Q: What chemical problem does this site pose for an antibody?

A: The target, UPF0237 protein HMPREF1862_00231 from Varibaculum, presents a largely helical surface where small hydrophobic patches lie among glutamines and charges of both signs. A binder has to cover the patches while finding partners for the polar groups it shields from water. All structures and binding outcomes here are computed predictions, with nothing measured.

Q: The target sequence is: MKKPGSRNREIAGKERKLKHVKAIMTVTGIDHTGIIAAVSQALAQNQVNITNVSQTLMDEYFTMIMQLEFDENQIGLAQVQVAMAPVEEAERLVIKVQAEELFNAMHKL

The starting antibody Fv is: VH: EVKLLESGPGLVAPSESLSITCTISGFSLTNYWVSWIRQPPGKGLEWLGVIASTGAKQFNSLFKSRLSITRDNSKSQVFLEMDSLQTDDTAMYYCAKLINGGEIDYWGQGTSVTVSS VL: EIVMTQSPKFMSTSIGDRVNITCKATQNIEDYLTWYQQKPGQSPQALIFLASDRATGVPARFTGSGSGTDFTLTINNVKSEDLADYFCLQSNDLPYTFGSGTKLEIK

Here is the predicted structure of the unmutated complex.
């Protein structure tokens, strides 16, 4: 049975080995009930796995950093960002997704 | 066979609204994403926005305040609407299919829109 | 947003020549770079996905290379049917952004 993502490999004319992309997602906003549930649901709907979570609440400020893993043949980095747009709007959050390697490079001194 | 076909008004008066329909075949809107792109005469391509297979949307911030992207999955159609057109919105407008992974693989033939009084 | 600087803007070449077209990104886009060919009067068609993976049916004389910020499309043994506009697209970050294009003319 042909999966939705199999055309990517055929169109490229080359079978691409499965690659799990690692990404860092930051979530910030004013704390309220349901933030984690909304973010996690959107990620799950897009087959994005959460491999680690660190969440801090400072007064009314919510901050969360998540490590994500996904198959780039099913969804791309920019597509994960689009998948979060409804959550950003509904929950009044700022959500940014970056490749883990790029995130690490930007924060090295 | 994957096909996308844009249908638009051709000529629009300034300050009016634009509506373009993208009719697709050979794939399902519930499985693949569709983007809108335009090209003003003699200028580069501009990405306008995208609608995901789930219905999630994202727009280029330059156009966000006046764009709407919607779809009808049962009719295999995606719709672009843009308000408050000015002469610099004159362009060829394309809809395009994304492959999983987010790259654009198939483009429609484009529809020309001229904004002129 | 990520700016894609494409060069050259125009290229006039002879059949059998080798042509290099470059795109440079203002930020690391890993390999999220696609090359397109647009022949006169036609819609764009994908040549190379993910910087180096040829699309189905694209001749081997088209090759893509590079990663990070610097990318090159190479056309070996140019043929008359290669008369077209060529441009890149980055799909790493929103908004998607395009190179300004290269018009290839055949002498």
């Amino acid at each position: 049975m042909k999966k939705p993502g199999s055309r990517n490999r055929e169109i490229a004319g080359k079978e691409r080995k499965l690659k799990h992309v690692k990404a860092i997602m930051t979530v910030t906003g004013i704390d309220h009930t349901g933030i984690i549930a909304a973010v996690s649901q959107a990620l799950a709907q897009n087959q994005v796995n959460i491999t680690n979570v660190s969440q801090t609440l400072m007064d009314e400020y919510f901050t969360m950093i998540m490590q994500l893993e996904f198959d780039e043949n099913q969804i791309g980095l920019a597509q994960v960002q689009v998948a979060m747009a409804p959550v950003e709007e509904a929950e009044r959050l700022v959500i940014k997704v970056q490749a883990e390697e790029l995130f690490n490079a930007m924060h090295k001194l | 066979e994957v096909k996308l076909l844009e249908s638009g008004p051709g000529l629009v008066a300034p300050s009016e609204s634009l509506s373009i329909t993208c009719t697709i075949s050979g794939f399902s809107l519930t499985n693949y994403w569709v983007s809108w792109i335009r090209q003003p005469p003699g200028k580069g391509l501009e990405w306008l926005g995208v609608i995901a297979s789930t219905g999630a949307k994202q727009f280029n911030s330059l156009f966000k305040s006046r764009l709407s992207i919607t779809r009808d999955n049962s009719k295999s159609q995606v719709f672009l609407e843009m308000d408050s057109l000015q002469t610099d919105d004159t362009a060829m407008y394309y809809c395009a299919k994304l492959i999983n992974g987010g790259e654009i693989d198939y483009w429609g033939q484009g529809t020309s829109v001229t904004v002129s009084s | 947003e990520i700016v894609m600087t494409q060069s050259p803007k125009f290229m006039s070449t002879s059949i059998g020549d080798r042509v290099n077209i470059t795109c440079k990104a203002t930020q690391n886009i890993e390999d999220y770079l696609t090359w397109y060919q647009q022949k006169p009067g036609q819609s764009p068609q994908a040549l190379i996905f993910l910087a180096s993976d040829r699309a189905t049916g694209v001749p081997a004389r088209f090759t893509g290379s590079g990663s990070g910020t610097d990318f090159t499309l190479t056309i070996n043994n140019v043929k008359s049917e290669d008369l077209a506009d060529y441009f890149c697209l980055q799909s790493n970050d929103l908004p998607y952004t395009f190179g300004s294009g290269t018009k290839l003319e055949i002498k």

Numbering runs sequentially along each chain, without an antibody scheme, and the baseline is the best design so far. What does heavy I99M, in CDR-H3, do?

A: It comes out level with the start in the prediction. Isoleucine grazes target I11 and Q79, while methionine brushes G5, S6, N8, R9 and Q79. Light Y32 gains packing on target E72, but there is no net benefit, and isoleucine stays.

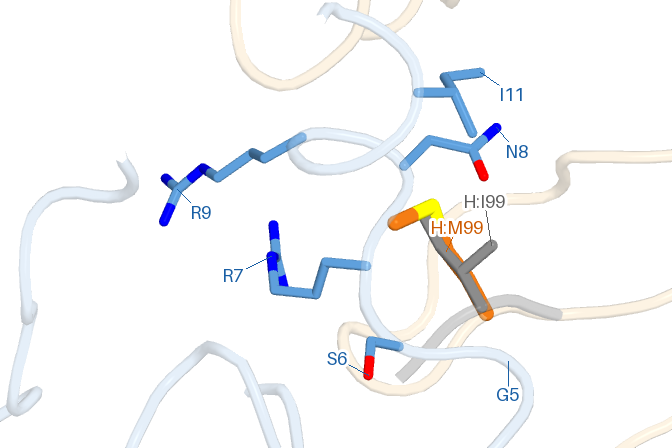
Heavy I99M near target G5 to R9 and I11, with the old side chain gray, the new one orange and target residues blue. Dashes in these pictures mark polar contacts in a single prediction; the text counts only contacts that most of the models share.

Q: What about heavy T54S, in CDR-H2?

A: The prediction is again about even. Threonine only skims target N46, and serine has no lasting contact as the pose shifts. The methyl group seems to matter little, and the baseline stands.

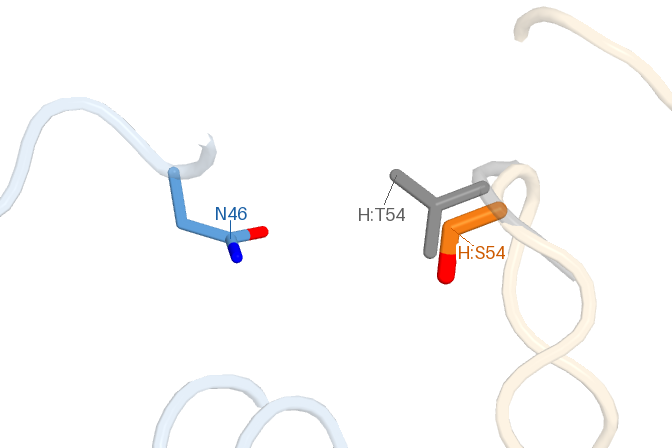
Heavy T54S with target N46.

Q: And heavy Q58S, in the same loop?

A: This variant comes out ahead and becomes the baseline. Both residues rest against target V82, while light Y32 gains packing on target E72. A compact side chain may fit more easily beside valine, though the contacts do not settle the reason.

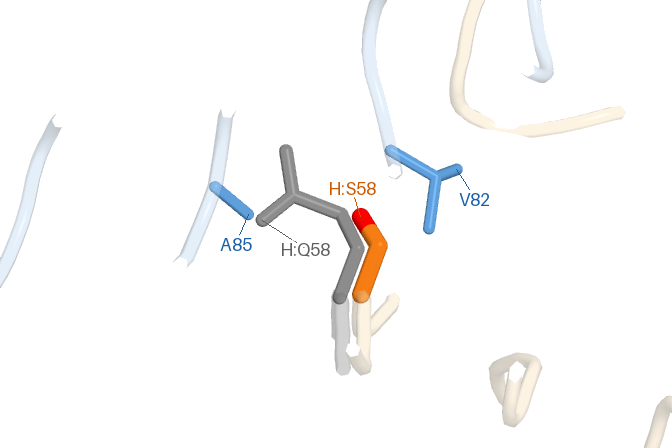
Heavy Q58S beside target V82 and A85.

Q: How does light T56F, in CDR-L2, fare?

A: It roughly ties with the baseline and is not kept. Threonine has no consistent partner, whereas phenylalanine lies against target A12. An alanine may offer too little surface to reward a large ring.

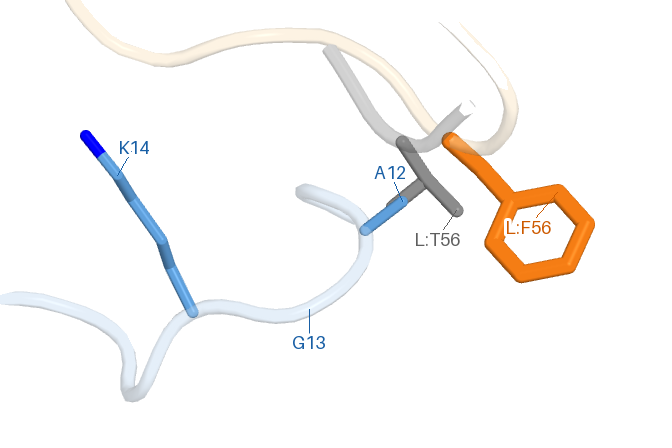
Light T56F near target A12, G13 and K14.

Q: What happens with heavy G102A, in CDR-H3?

A: The prediction puts it far behind, so glycine stays. The glycine backbone hydrogen-bonds to target Q79, but with alanine the complex cannot be placed reliably. Glycine permits tight approaches and unusual backbone angles, either of which this loop may need.

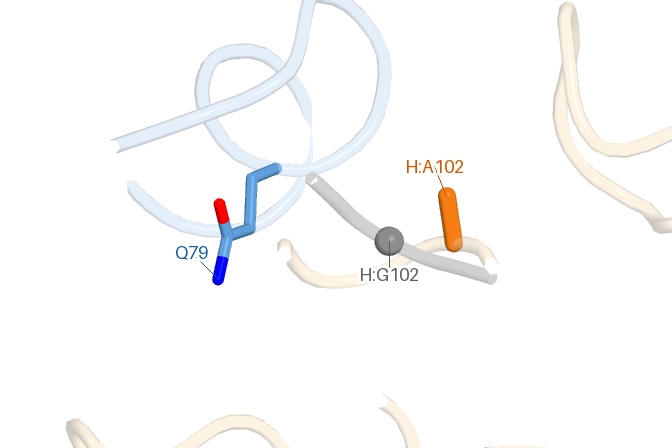
Heavy G102A with target Q79.

Q: Suppose heavy W33F, in CDR-H1, comes with heavy L98E, in CDR-H3?

A: Together they come out ahead, and both enter the baseline. Phenylalanine keeps tryptophan's packing on target Q79 and V82. Glutamate hydrogen-bonds to Q79, which leucine only grazes, and a carboxylate is a natural acceptor for a glutamine amide.

The pose also shifts. Heavy G101 loses its backbone hydrogen bond to Q79, heavy I99 gains one, and heavy N100 bonds backbone to backbone with target I75 and G76. This network plausibly helps, but neither mutation can take the credit alone.

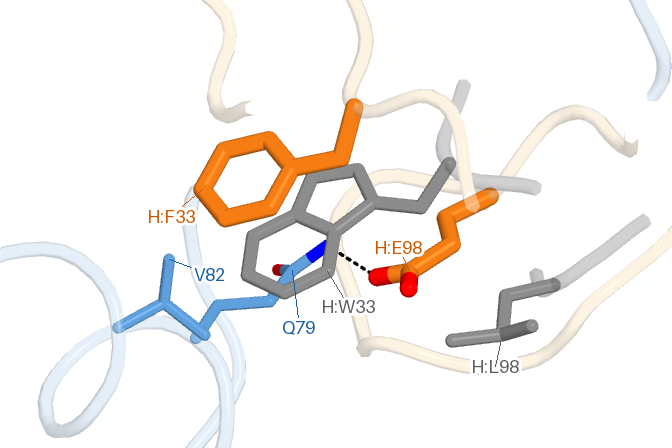
Heavy W33F and heavy L98E with target Q79 and V82.

Q: What of heavy G102T with heavy D105L, both in CDR-H3?

A: That pair comes out behind and is dropped. Glycine now only brushes target Q79, and threonine skims target R16. Neither residue at heavy 105 holds a contact. In a shifted pose, heavy N100 hydrogen-bonds to target Q74 and Q79, and heavy G101 to target E72, but the baseline's backbone bonds from heavy I99 and N100 disappear. The exchange appears unfavorable.

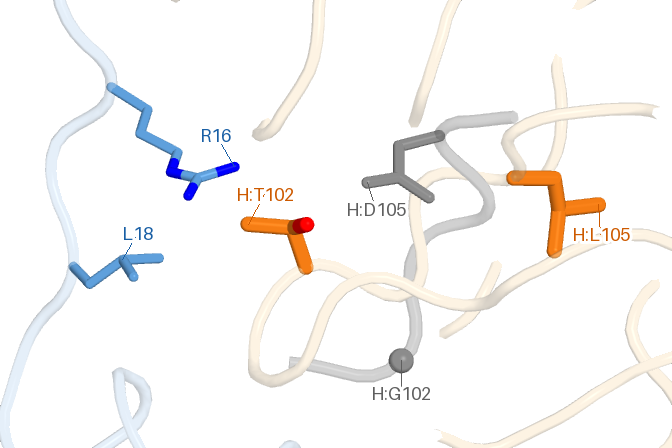
Heavy G102T and heavy D105L near target R16 and L18, with the old binder laid onto the new pose.

Q: And heavy G102R alone?

A: It falls far behind in the prediction. In place of glycine's light touch on target Q79, arginine packs against target E72 and forms a salt bridge with it, but also approaches the target's positive R16. Heavy E98 and I99 lose their hydrogen bonds to Q79, and heavy N100 its packing on target Q74. New contacts from heavy N100 to E72 and light T56 to target G13 apparently cannot compensate. Glycine remains.

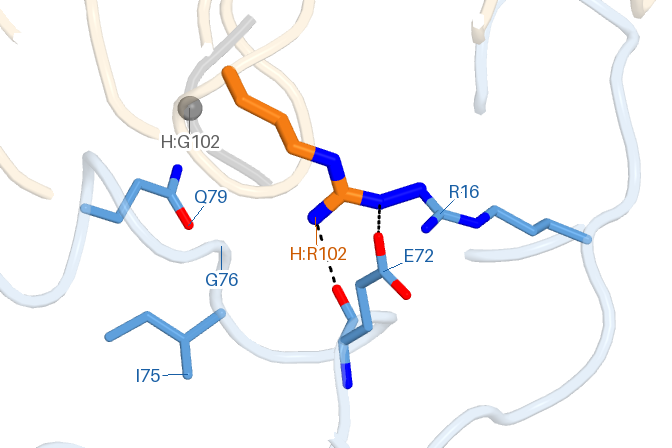
Heavy G102R among target R16, E72, I75, G76 and Q79.

Q: How about heavy N100L, in CDR-H3, with light N92D, in CDR-L3?

A: The variant lands behind the baseline, and neither mutation is kept. Leucine still packs against target Q74 but loses the backbone bonds to I75 and G76, although heavy G101 regains its bond to target Q79. Aspartate, like asparagine, grazes target L77 and A78, but misses L102. The cost could come from an altered loop, from a charge beside hydrophobic residues, or both.

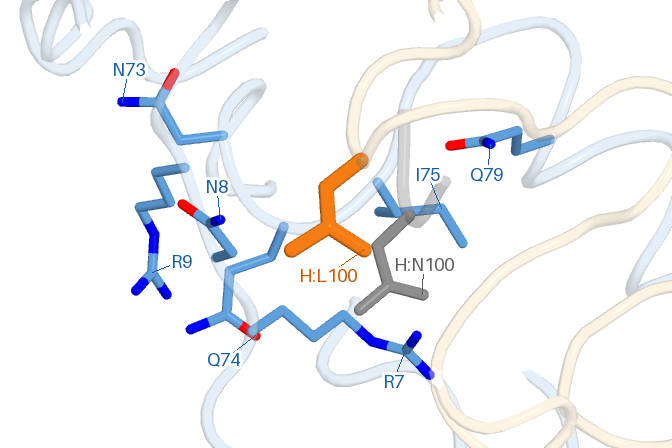
Heavy N100L with target R7 to R9, N73 to I75, and Q79.

Q: What does heavy S58E do in CDR-H2?

A: Glutamate comes out behind, so serine is retained. Both pack against target V82. Since glutamine also trails serine here, side-chain length may matter, beyond any penalty for charge.

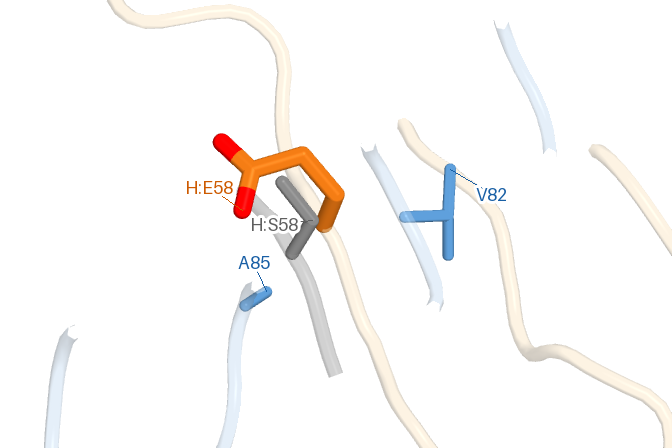
Heavy S58E beside target V82 and A85.

Q: And light Y32K, in CDR-L1, with light N92F, in CDR-L3?

A: The prediction places this pair ahead, making it the baseline. Lysine replaces tyrosine's hydrogen bond and packing at target E72 with a salt bridge. Phenylalanine settles against target L77, A99 and L102, a hydrophobic patch that asparagine hardly reaches. Heavy N100 loses its backbone bond to target G76, and light E30 its packing on L102. Both new residues suit their neighbors chemically, but their contributions cannot be separated.

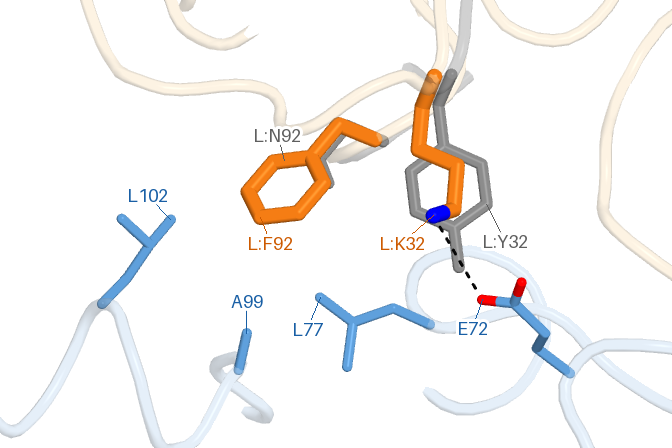
Light N92F and light Y32K with target E72, L77, A99 and L102.

Q: What follows from light E30L, in CDR-L1, plus light S52D, in CDR-L2?

A: They come out about level, leaving the baseline unchanged. Glutamate sits near the similarly charged target E101, whereas leucine packs against L102. The pose shifts, and light 52 has no stable contact before or after.

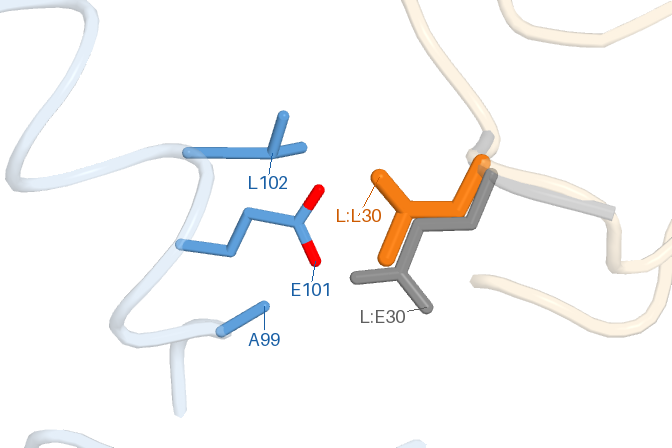
Light E30L near target A99, E101 and L102.

Q: How does heavy Y32I, in CDR-H1, fare with light T56P, in CDR-L2?

A: This variant comes out behind, and both mutations are discarded. Tyrosine lies against target P4 and hydrogen-bonds to the backbone of G5, while isoleucine holds neither contact. At light 56, threonine's packing on target I11 gives way to proline's on A12, and heavy I99 picks up I11. Losing the tyrosine's ring and hydroxyl is a likely cost, though the proline may also contribute.

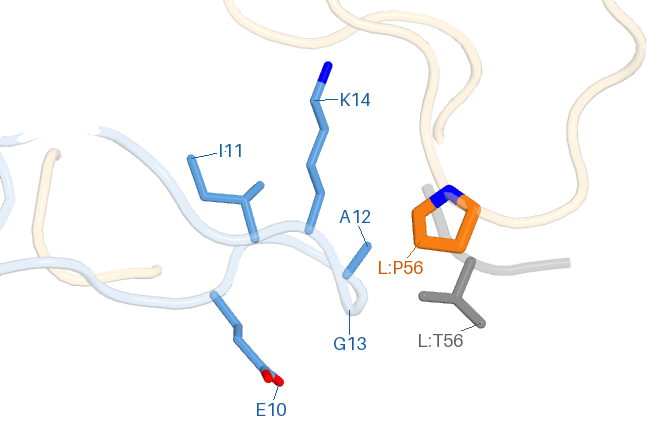
Light T56P near target E10 to K14.

Q: What if light E30L is made by itself?

A: It draws about level and is set aside. Leucine again trades proximity to target E101 for packing on L102, so light S52D is probably not masking a gain in the earlier pairing. The contacts do not explain why this appealing swap brings nothing.

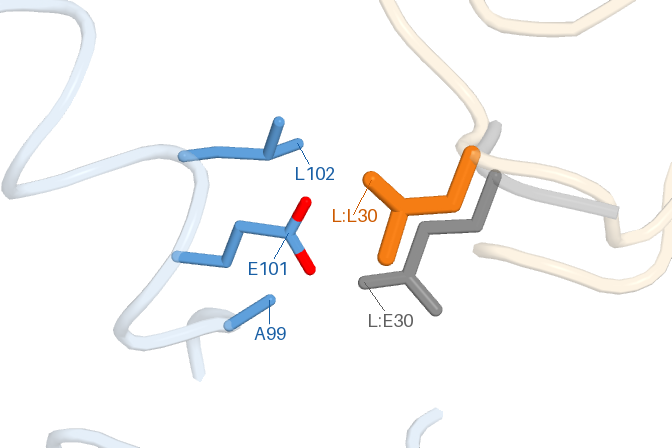
Light E30L alone, beside target A99, E101 and L102.

Q: And heavy G102F, in CDR-H3, with light L50M, in CDR-L2?

A: The pair comes out far behind in the prediction, so the baseline holds. Phenylalanine presses against target E72 and G76 but lacks the backbone hydrogen bond that glycine makes to Q79 in this baseline. Leucine rests on target R16, whereas methionine merely brushes R16 and E72. Given the other variants at heavy 102, losing glycine is the likelier cause, although this pair does not isolate it.

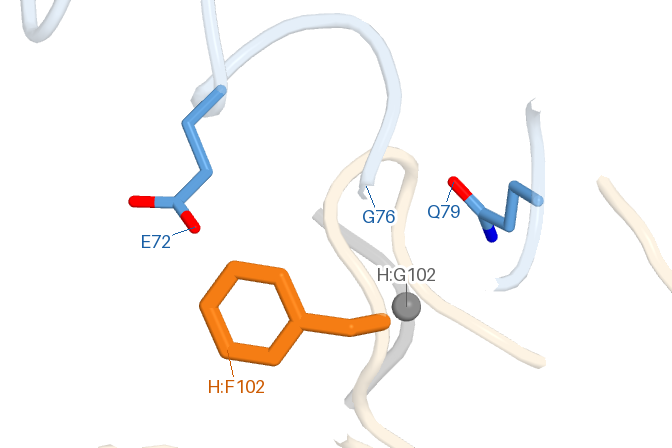
Heavy G102F with target E72, G76 and Q79.

Q: Which design is best overall?

A: The one carrying heavy W33F, Q58S and L98E with light Y32K and N92F. It comes out far ahead of the start, with a confidently predicted interface.

Its sequence is: VH: EVKLLESGPGLVAPSESLSITCTISGFSLTNYFVSWIRQPPGKGLEWLGVIASTGAKSFNSLFKSRLSITRDNSKSQVFLEMDSLQTDDTAMYYCAKEINGGEIDYWGQGTSVTVSS VL: EIVMTQSPKFMSTSIGDRVNITCKATQNIEDKLTWYQQKPGQSPQALIFLASDRATGVPARFTGSGSGTDFTLTINNVKSEDLADYFCLQSFDLPYTFGSGTKLEIK

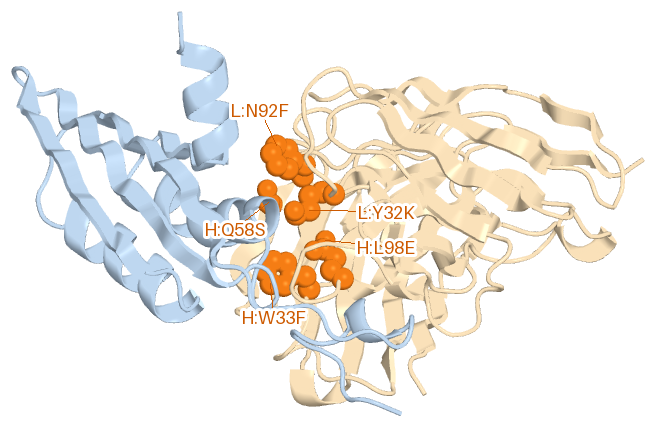
The whole final complex, with the target pale blue, the binder pale orange and the side chains that differ from the start as orange spheres.

Q: So what does this target want from a binder?

A: The predictions favor surrounding target Q79 with hydrogen bonds, from a glutamate at heavy 98 and the backbone of heavy I99 and G102, while heavy N100 holds target Q74 and I75. Around target V82, they favor phenylalanine at heavy 33 and a small serine at heavy 58, alongside the nonpolar heavy V50 and light L94. On the light chain, they favor lysine at 32 facing target E72 and an aromatic ring at 92 covering target L77, A99 and L102. The support for heavy 33 and 98, like that for light 32 and 92, comes only from paired mutations.

Above all, the predictions argue against replacing heavy G102: every variant that does so falls behind, even when it gains a salt bridge. They also disfavor longer polar side chains at heavy 58 and, less certainly, removing heavy Y32 or N100. Extra hydrophobic packing at light 30 or 56 brings no predicted gain.